# Swapping nanobody side chains against a HEPN domain

The surface covered by this nanobody was mostly helical, with hydrophobic patches set among charged side chains. It belonged to a HEPN domain-containing protein from Pseudomonadota and drew on both ends of the chain shown.

Target sequence: MKPTLQAHLLERAASFLVMADHVAEPEARLCGEPLLQNVGYALELGLKALLVERGWDDDRCRIEVRHDIAKALGEAAKVGFVPAHPDLAALIATISPYYKRHGLSELVATGGLAMSPDQALAVTRSLLDQVRVSVTK

Starting nanobody: QVQLQESGGGLVQAGGSLRLSCAASGSIDIFSTMGWYRQAPGKEREFVAAIGYFGFTFYADSVKGRFTISRDNAKNTVYLQMNSLKPEDTAVYYCAVSENIGSPLSYWGQGTQVTVSS

Numbering ran sequentially along each chain, with no antibody scheme. At the start, the binder's CDR1 reached target Leu10 and Arg132, CDR2 lay along Glu11 to Met19, and CDR3 met Ala14, Val18 and Leu128. Every structure and every effect on binding was computed, and none was measured. Each trial began from the best design so far, the parent sequence.

## Trial 1: Phe31Glu

Phe31Glu was predicted to leave the binder holding the target far less tightly, and it was dropped. In CDR1, Phe31 had rested against target Ala7, Leu10, Glu11, Arg132 and Thr136. The variant could not be placed reliably, perhaps because a charge next to target Glu11 made a poor substitute for a ring.

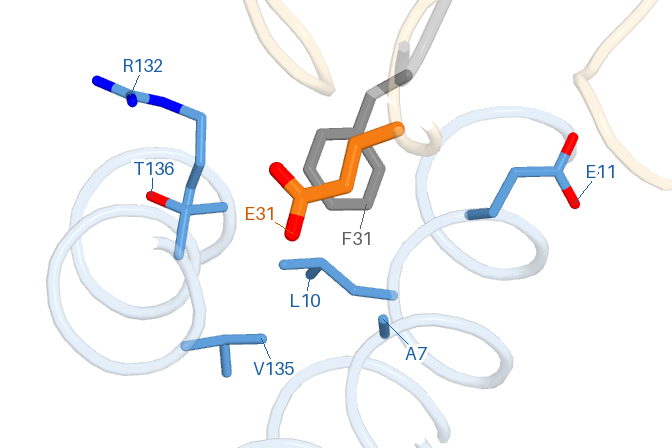
Phe31Glu near target Leu10, Glu11 and Arg132, with the old side chain gray, the new one orange and target residues blue. In every panel, a dashed line is a polar contact in that particular model; the text counts only contacts that most of the models share.

## Trial 2: Ile30Thr and Phe58Glu

With Ile30Thr and Phe58Glu, predicted affinity was badly compromised, so the parent sequence stayed. Binder Ile30 had only grazed target Met1, while Phe58 in CDR2 had covered target Ser15, Phe16 and Met19. No dependable complex emerged, and the two effects could not be separated.

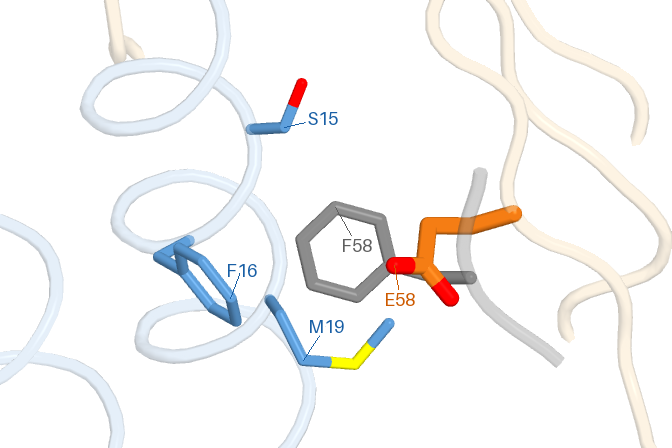
Phe58Glu with target Ser15, Phe16 and Met19.

## Trial 3: Leu105Phe

Incorporating Leu105Phe boosted predicted affinity, and the swap entered the parent sequence. Both side chains at this CDR3 position leaned on target Val18, which the broader ring may have covered better. The contacts alone did not explain the gain, since binder Phe31 left target Ala7, and binder Phe54 and Gly55 lost backbone hydrogen bonds to target Glu11.

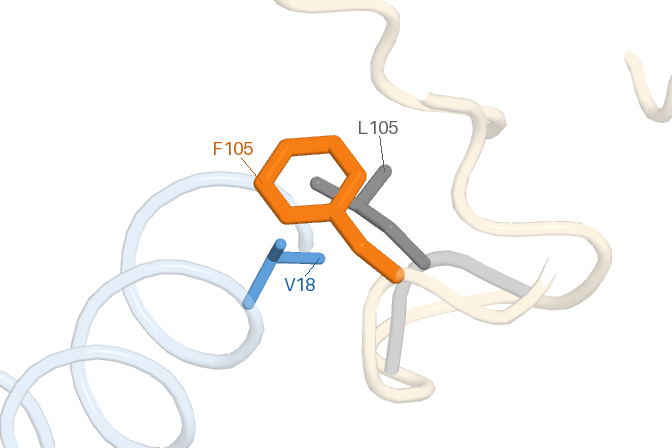
Leu105Phe with target Val18.

## Trial 4: Phe54Leu

Phe54Leu loosened modelled binding and was set aside. The CDR2 ring had touched target Pro3, Ala7, His8 and Glu11, and leucine kept all but Ala7. Being hydrophobic was apparently not enough without the ring's reach.

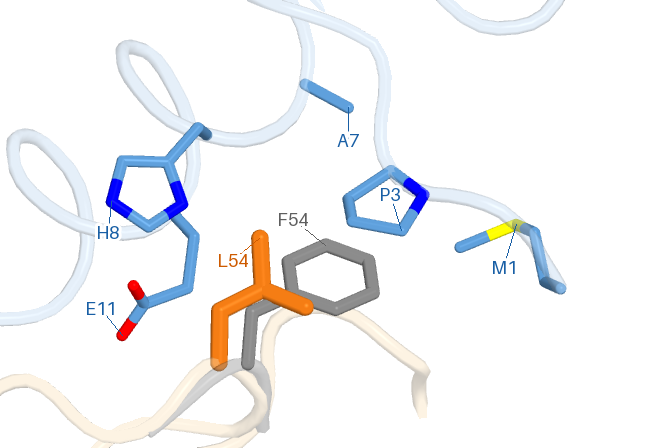
Phe54Leu with target Pro3, Ala7, His8 and Glu11.

## Trial 5: Ile30Thr

Computed affinity was compromised by Ile30Thr alone, and the parent sequence stood. Ile30 in CDR1 had by now settled against target Met1, which the smaller, more polar threonine only brushed. Elsewhere, binder Phe31 regained target Ala7, and a backbone hydrogen bond to target Arg125 shifted from binder Gly102 to Ile101.

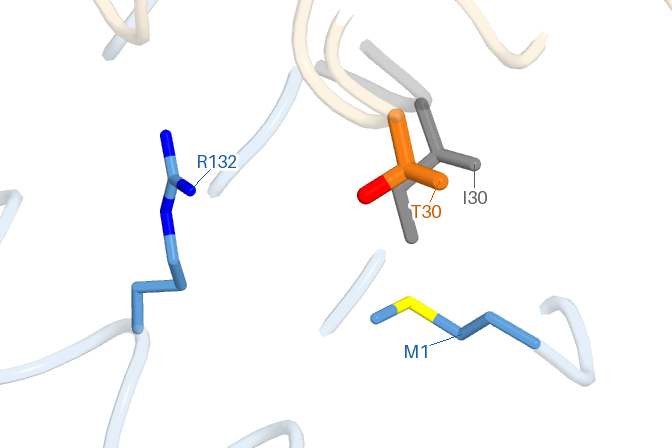
Ile30Thr with target Met1 and Arg132.

## Trial 6: Phe56Asn

Introducing Phe56Asn reduced predicted affinity, so it was not kept. In CDR2, Phe56 had lain against target Arg12 and Phe16, whereas asparagine reached only Arg12. The lost contact between aromatic side chains was the likely cost.

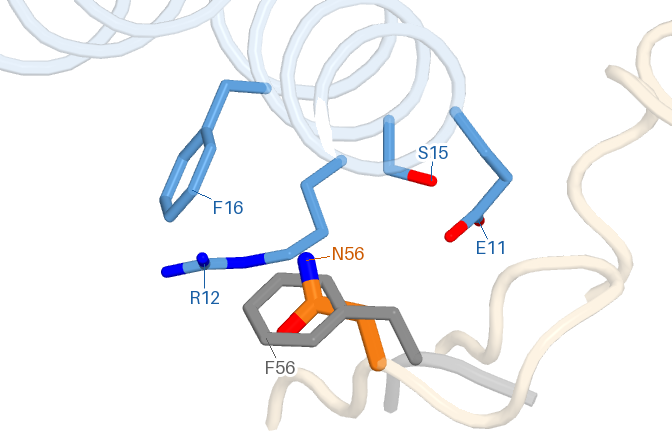
Phe56Asn with target Arg12 and Phe16.

## Trial 7: Gly52His

Gly52His was expected to leave binding far weaker and was discarded. This CDR2 glycine had skimmed target Glu11 and Ser15, and with histidine no trustworthy arrangement appeared. There may have been no room for a side chain.

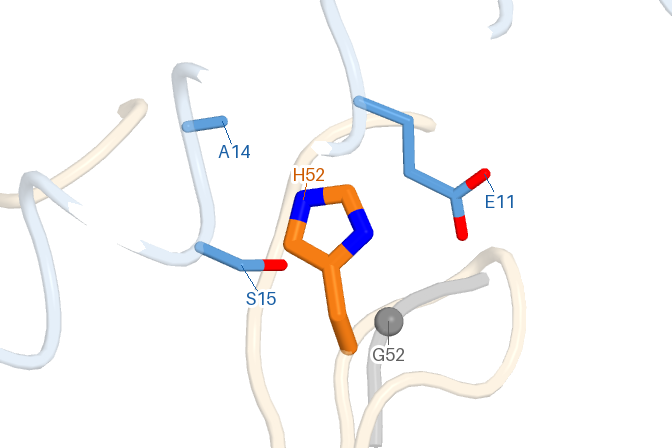
Gly52His with target Glu11, Ala14 and Ser15.

## Trial 8: Ile30Ala

For Ile30Ala, modelled affinity was lower, leaving the parent sequence unchanged. Like threonine, alanine scarcely reached target Met1, where isoleucine had packed. Together, the two swaps suggested that this position needed nonpolar bulk.

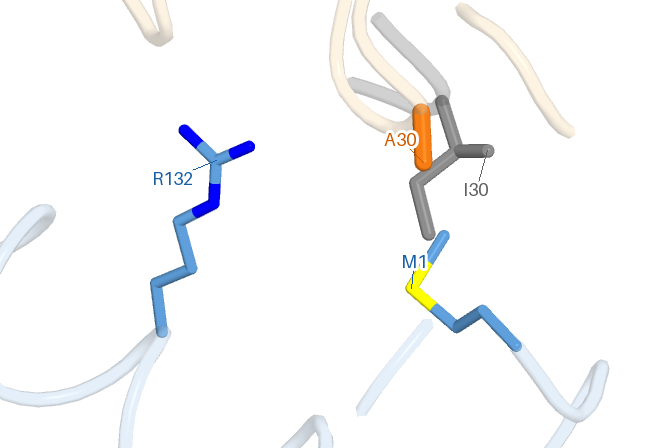
Ile30Ala with target Met1 and Arg132.

## Trial 9: Phe54Leu and Phe56Asn

Combining Phe54Leu and Phe56Asn sharply reduced predicted affinity, and neither was carried forward. Binder Leu54 kept the ring's partners and added a backbone hydrogen bond to target Glu11. Binder Asn56 also bonded to Glu11 but lost target Phe16. Nearby, binder Thr33 lost its hydrogen bond to target Ser15, and binder Phe58 left target Met19. The new polar contacts seemingly could not repay those losses.

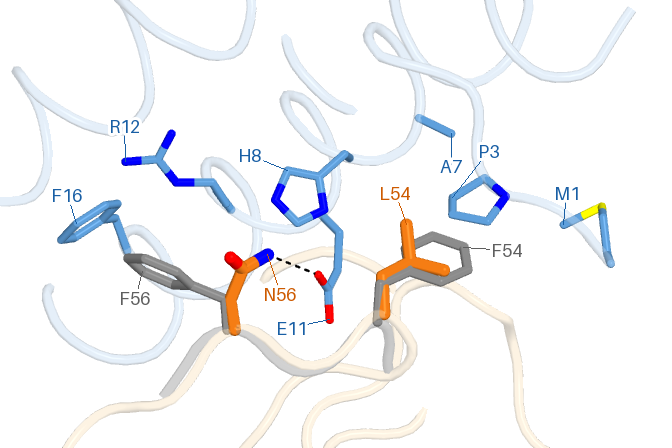
Phe54Leu and Phe56Asn with target Pro3, Ala7, His8, Glu11, Arg12 and Phe16.

## Trial 10: Thr33Asn

Thr33Asn left the binder gripping far less tightly in the prediction, and it was rejected. At this CDR1 position, asparagine kept the hydrogen bond to target Ser15 but packed against that serine instead of Val18. The CDR2 backbone gained bonds to target Glu11, while binder Tyr37 lost its bond to target His22 and binder Phe54 left target His8. Threonine's methyl group may have suited Val18 better than an amide did.

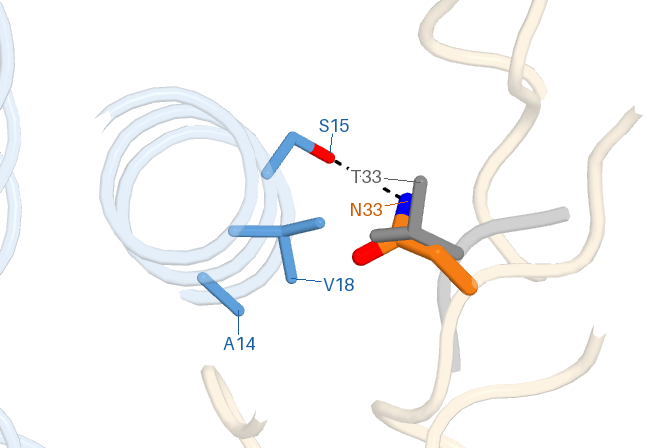
Thr33Asn with target Ala14, Ser15 and Val18.

## Trial 11: Ile101Asn and Gly102Pro

Predicted affinity for Ile101Asn with Gly102Pro was severely compromised, and the pair was dropped. In CDR3, Ile101 had nestled among target Leu10, Ala14, Leu128 and Arg132, while the Gly102 backbone had bonded to target Arg125. The variant had no reliable placement. A polar group in a largely hydrophobic site, a stiffened loop, or both could have been responsible.

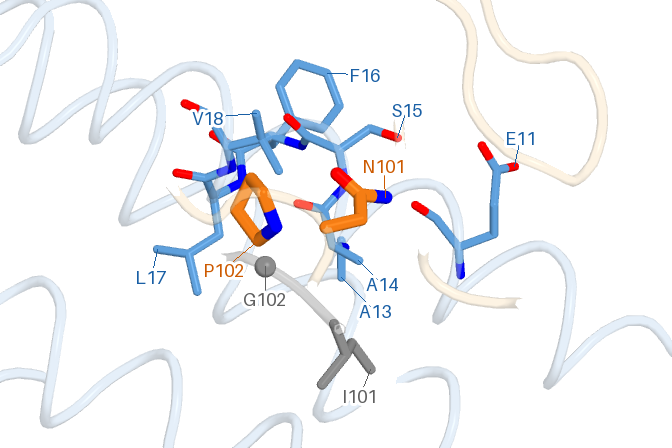
Ile101Asn and Gly102Pro laid onto the earlier design's pose, with target Ala14, Leu17 and Val18.

## Trial 12: Phe58Val

Incorporating Phe58Val reduced computed affinity, so phenylalanine stayed. The ring had spanned target Ser15, Phe16 and Met19, but valine met only Met19 and was probably too short. Among other shifts, hydrogen bonds to target Ser15 and His22 vanished while backbone bonds to Glu11 returned.

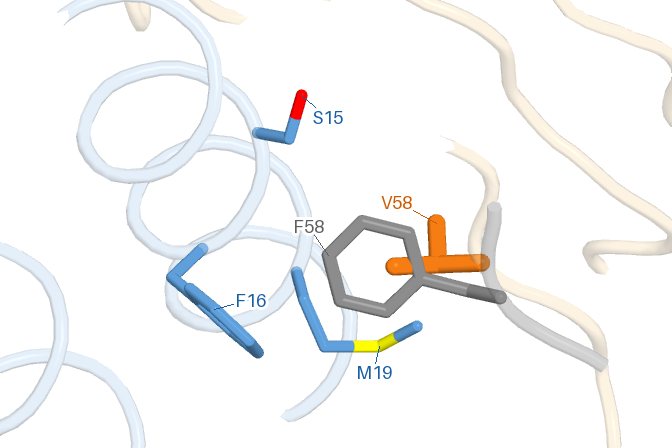
Phe58Val with target Ser15, Phe16 and Met19.

## Trial 13: Tyr53His and Thr57Ala

Tyr53His with Thr57Ala was predicted to tighten binding, and both CDR2 swaps joined the parent sequence. Binder Tyr53 had hardly touched target Glu11, whereas His53 made a backbone hydrogen bond to it, as did its neighbours Phe54, Gly55 and Phe56. Binder position 57 had no lasting target contact either way. Binder Thr33 lost its bond to target Ser15, and binder Phe58 left target Phe16. The loop may have settled better around the glutamate, but neither swap could be credited alone.

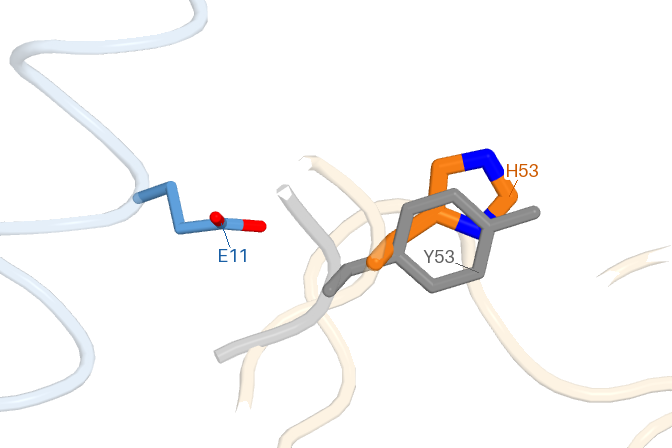
Tyr53His with target Glu11.

## Trial 14: Thr33Ile

With Thr33Ile, predicted affinity improved, and the swap was kept. Binder Thr33, now without its hydrogen bond, had only grazed target Ser15 and Val18. Isoleucine brushed those and Glu11, so the contacts explained little. A branched, nonpolar side chain may have fitted this space better, consistent with asparagine's poor showing.

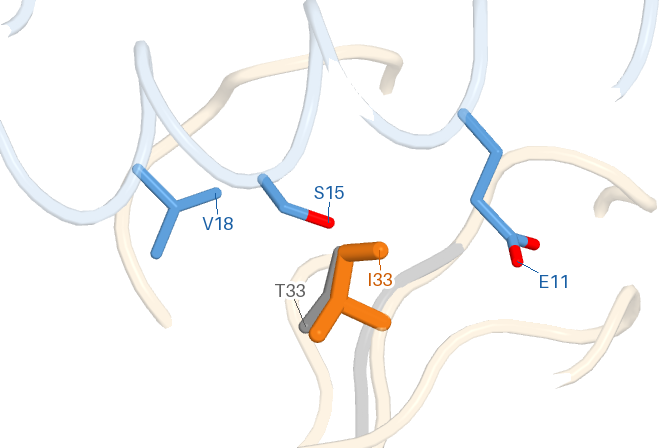
Thr33Ile with target Glu11, Ser15 and Val18.

## Trial 15: Gly102Tyr

Introducing Gly102Tyr greatly reduced expected affinity, and the parent sequence stood. The CDR3 glycine had bonded through its backbone to target Arg125, and the variant yielded no convincing complex. The ring may have crowded the interface or disturbed the loop's shape.

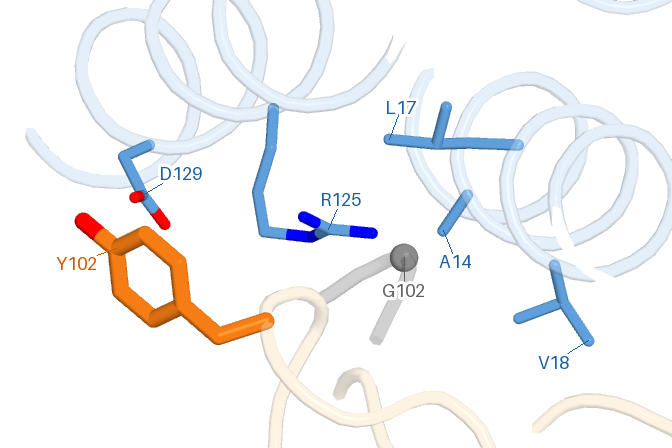
Gly102Tyr laid onto the earlier design's pose, with target Leu17, Arg125 and Asp129.

## Trial 16: Ile33Thr and His53Tyr

Ile33Thr with His53Tyr made modelled binding far looser, so these reversions were not kept. Binder Thr33 lost only a faint touch on target Glu11, and binder Tyr53 retained the backbone bond to it. That bond therefore did not require histidine, and the contacts left the large drop unexplained.

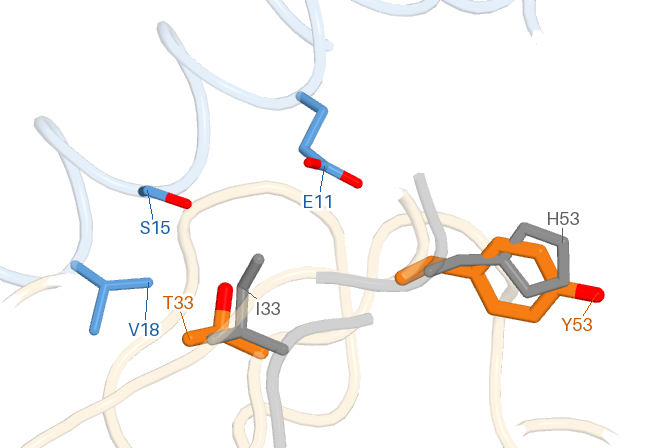
Ile33Thr and His53Tyr with target Glu11, Ser15 and Val18.

## Trial 17: Gly52Asn and Gly55His

For Gly52Asn with Gly55His, computed affinity was heavily compromised, and both glycines stayed. In CDR2, Gly52 had skimmed target Glu11, and Gly55 had made a backbone hydrogen bond to it. The variant could not be positioned with confidence, possibly because one or both side chains distorted the loop.

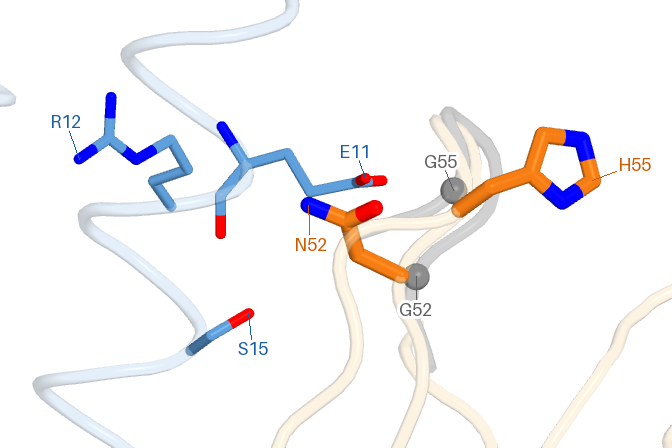
Gly52Asn and Gly55His laid onto the earlier design's pose, with target Glu11, Arg12 and Ser15.

## Thr33Ile, Tyr53His, Thr57Ala and Leu105Phe together

The best design carried these four swaps. It was predicted to bind far better than the starting nanobody, with a confidently modelled interface.

Final sequence: QVQLQESGGGLVQAGGSLRLSCAASGSIDIFSIMGWYRQAPGKEREFVAAIGHFGFAFYADSVKGRFTISRDNAKNTVYLQMNSLKPEDTAVYYCAVSENIGSPFSYWGQGTQVTVSS

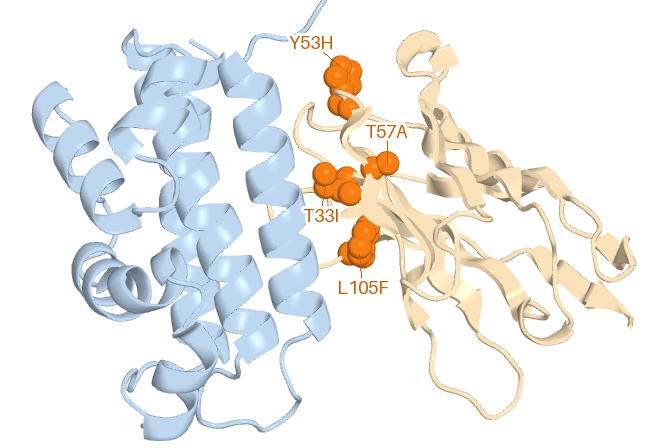
The whole final complex, with the target pale blue, the binder pale orange and side chains that differ from the start as orange spheres.

## What this target wanted

The predictions favored broad nonpolar side chains on the binder. Phe31 covered target Leu10 and Arg132, Phe54 covered Pro3 and Ala7, Phe56 covered Arg12 and Phe16, Phe58 covered Ser15 and Met19, and Phe105 covered Val18. Isoleucine was favored at binder positions 30 and 33, while binder Ile101 sat among target Leu10, Ala14 and Leu128.

The favored design also gathered its CDR2 backbone around target Glu11, with His53 and Ala57 adopted as a pair. Binder Asp29 formed a salt bridge with target Arg132, and framework Tyr37 and Phe47 met target His22, though none of these three was varied.

The predictions argued against shrinking the contacting phenylalanines or trading them for polar or charged groups, even when new hydrogen bonds formed. They also favored leaving binder Gly52 and Gly102 alone, and perhaps Gly55, which was changed only as part of a pair.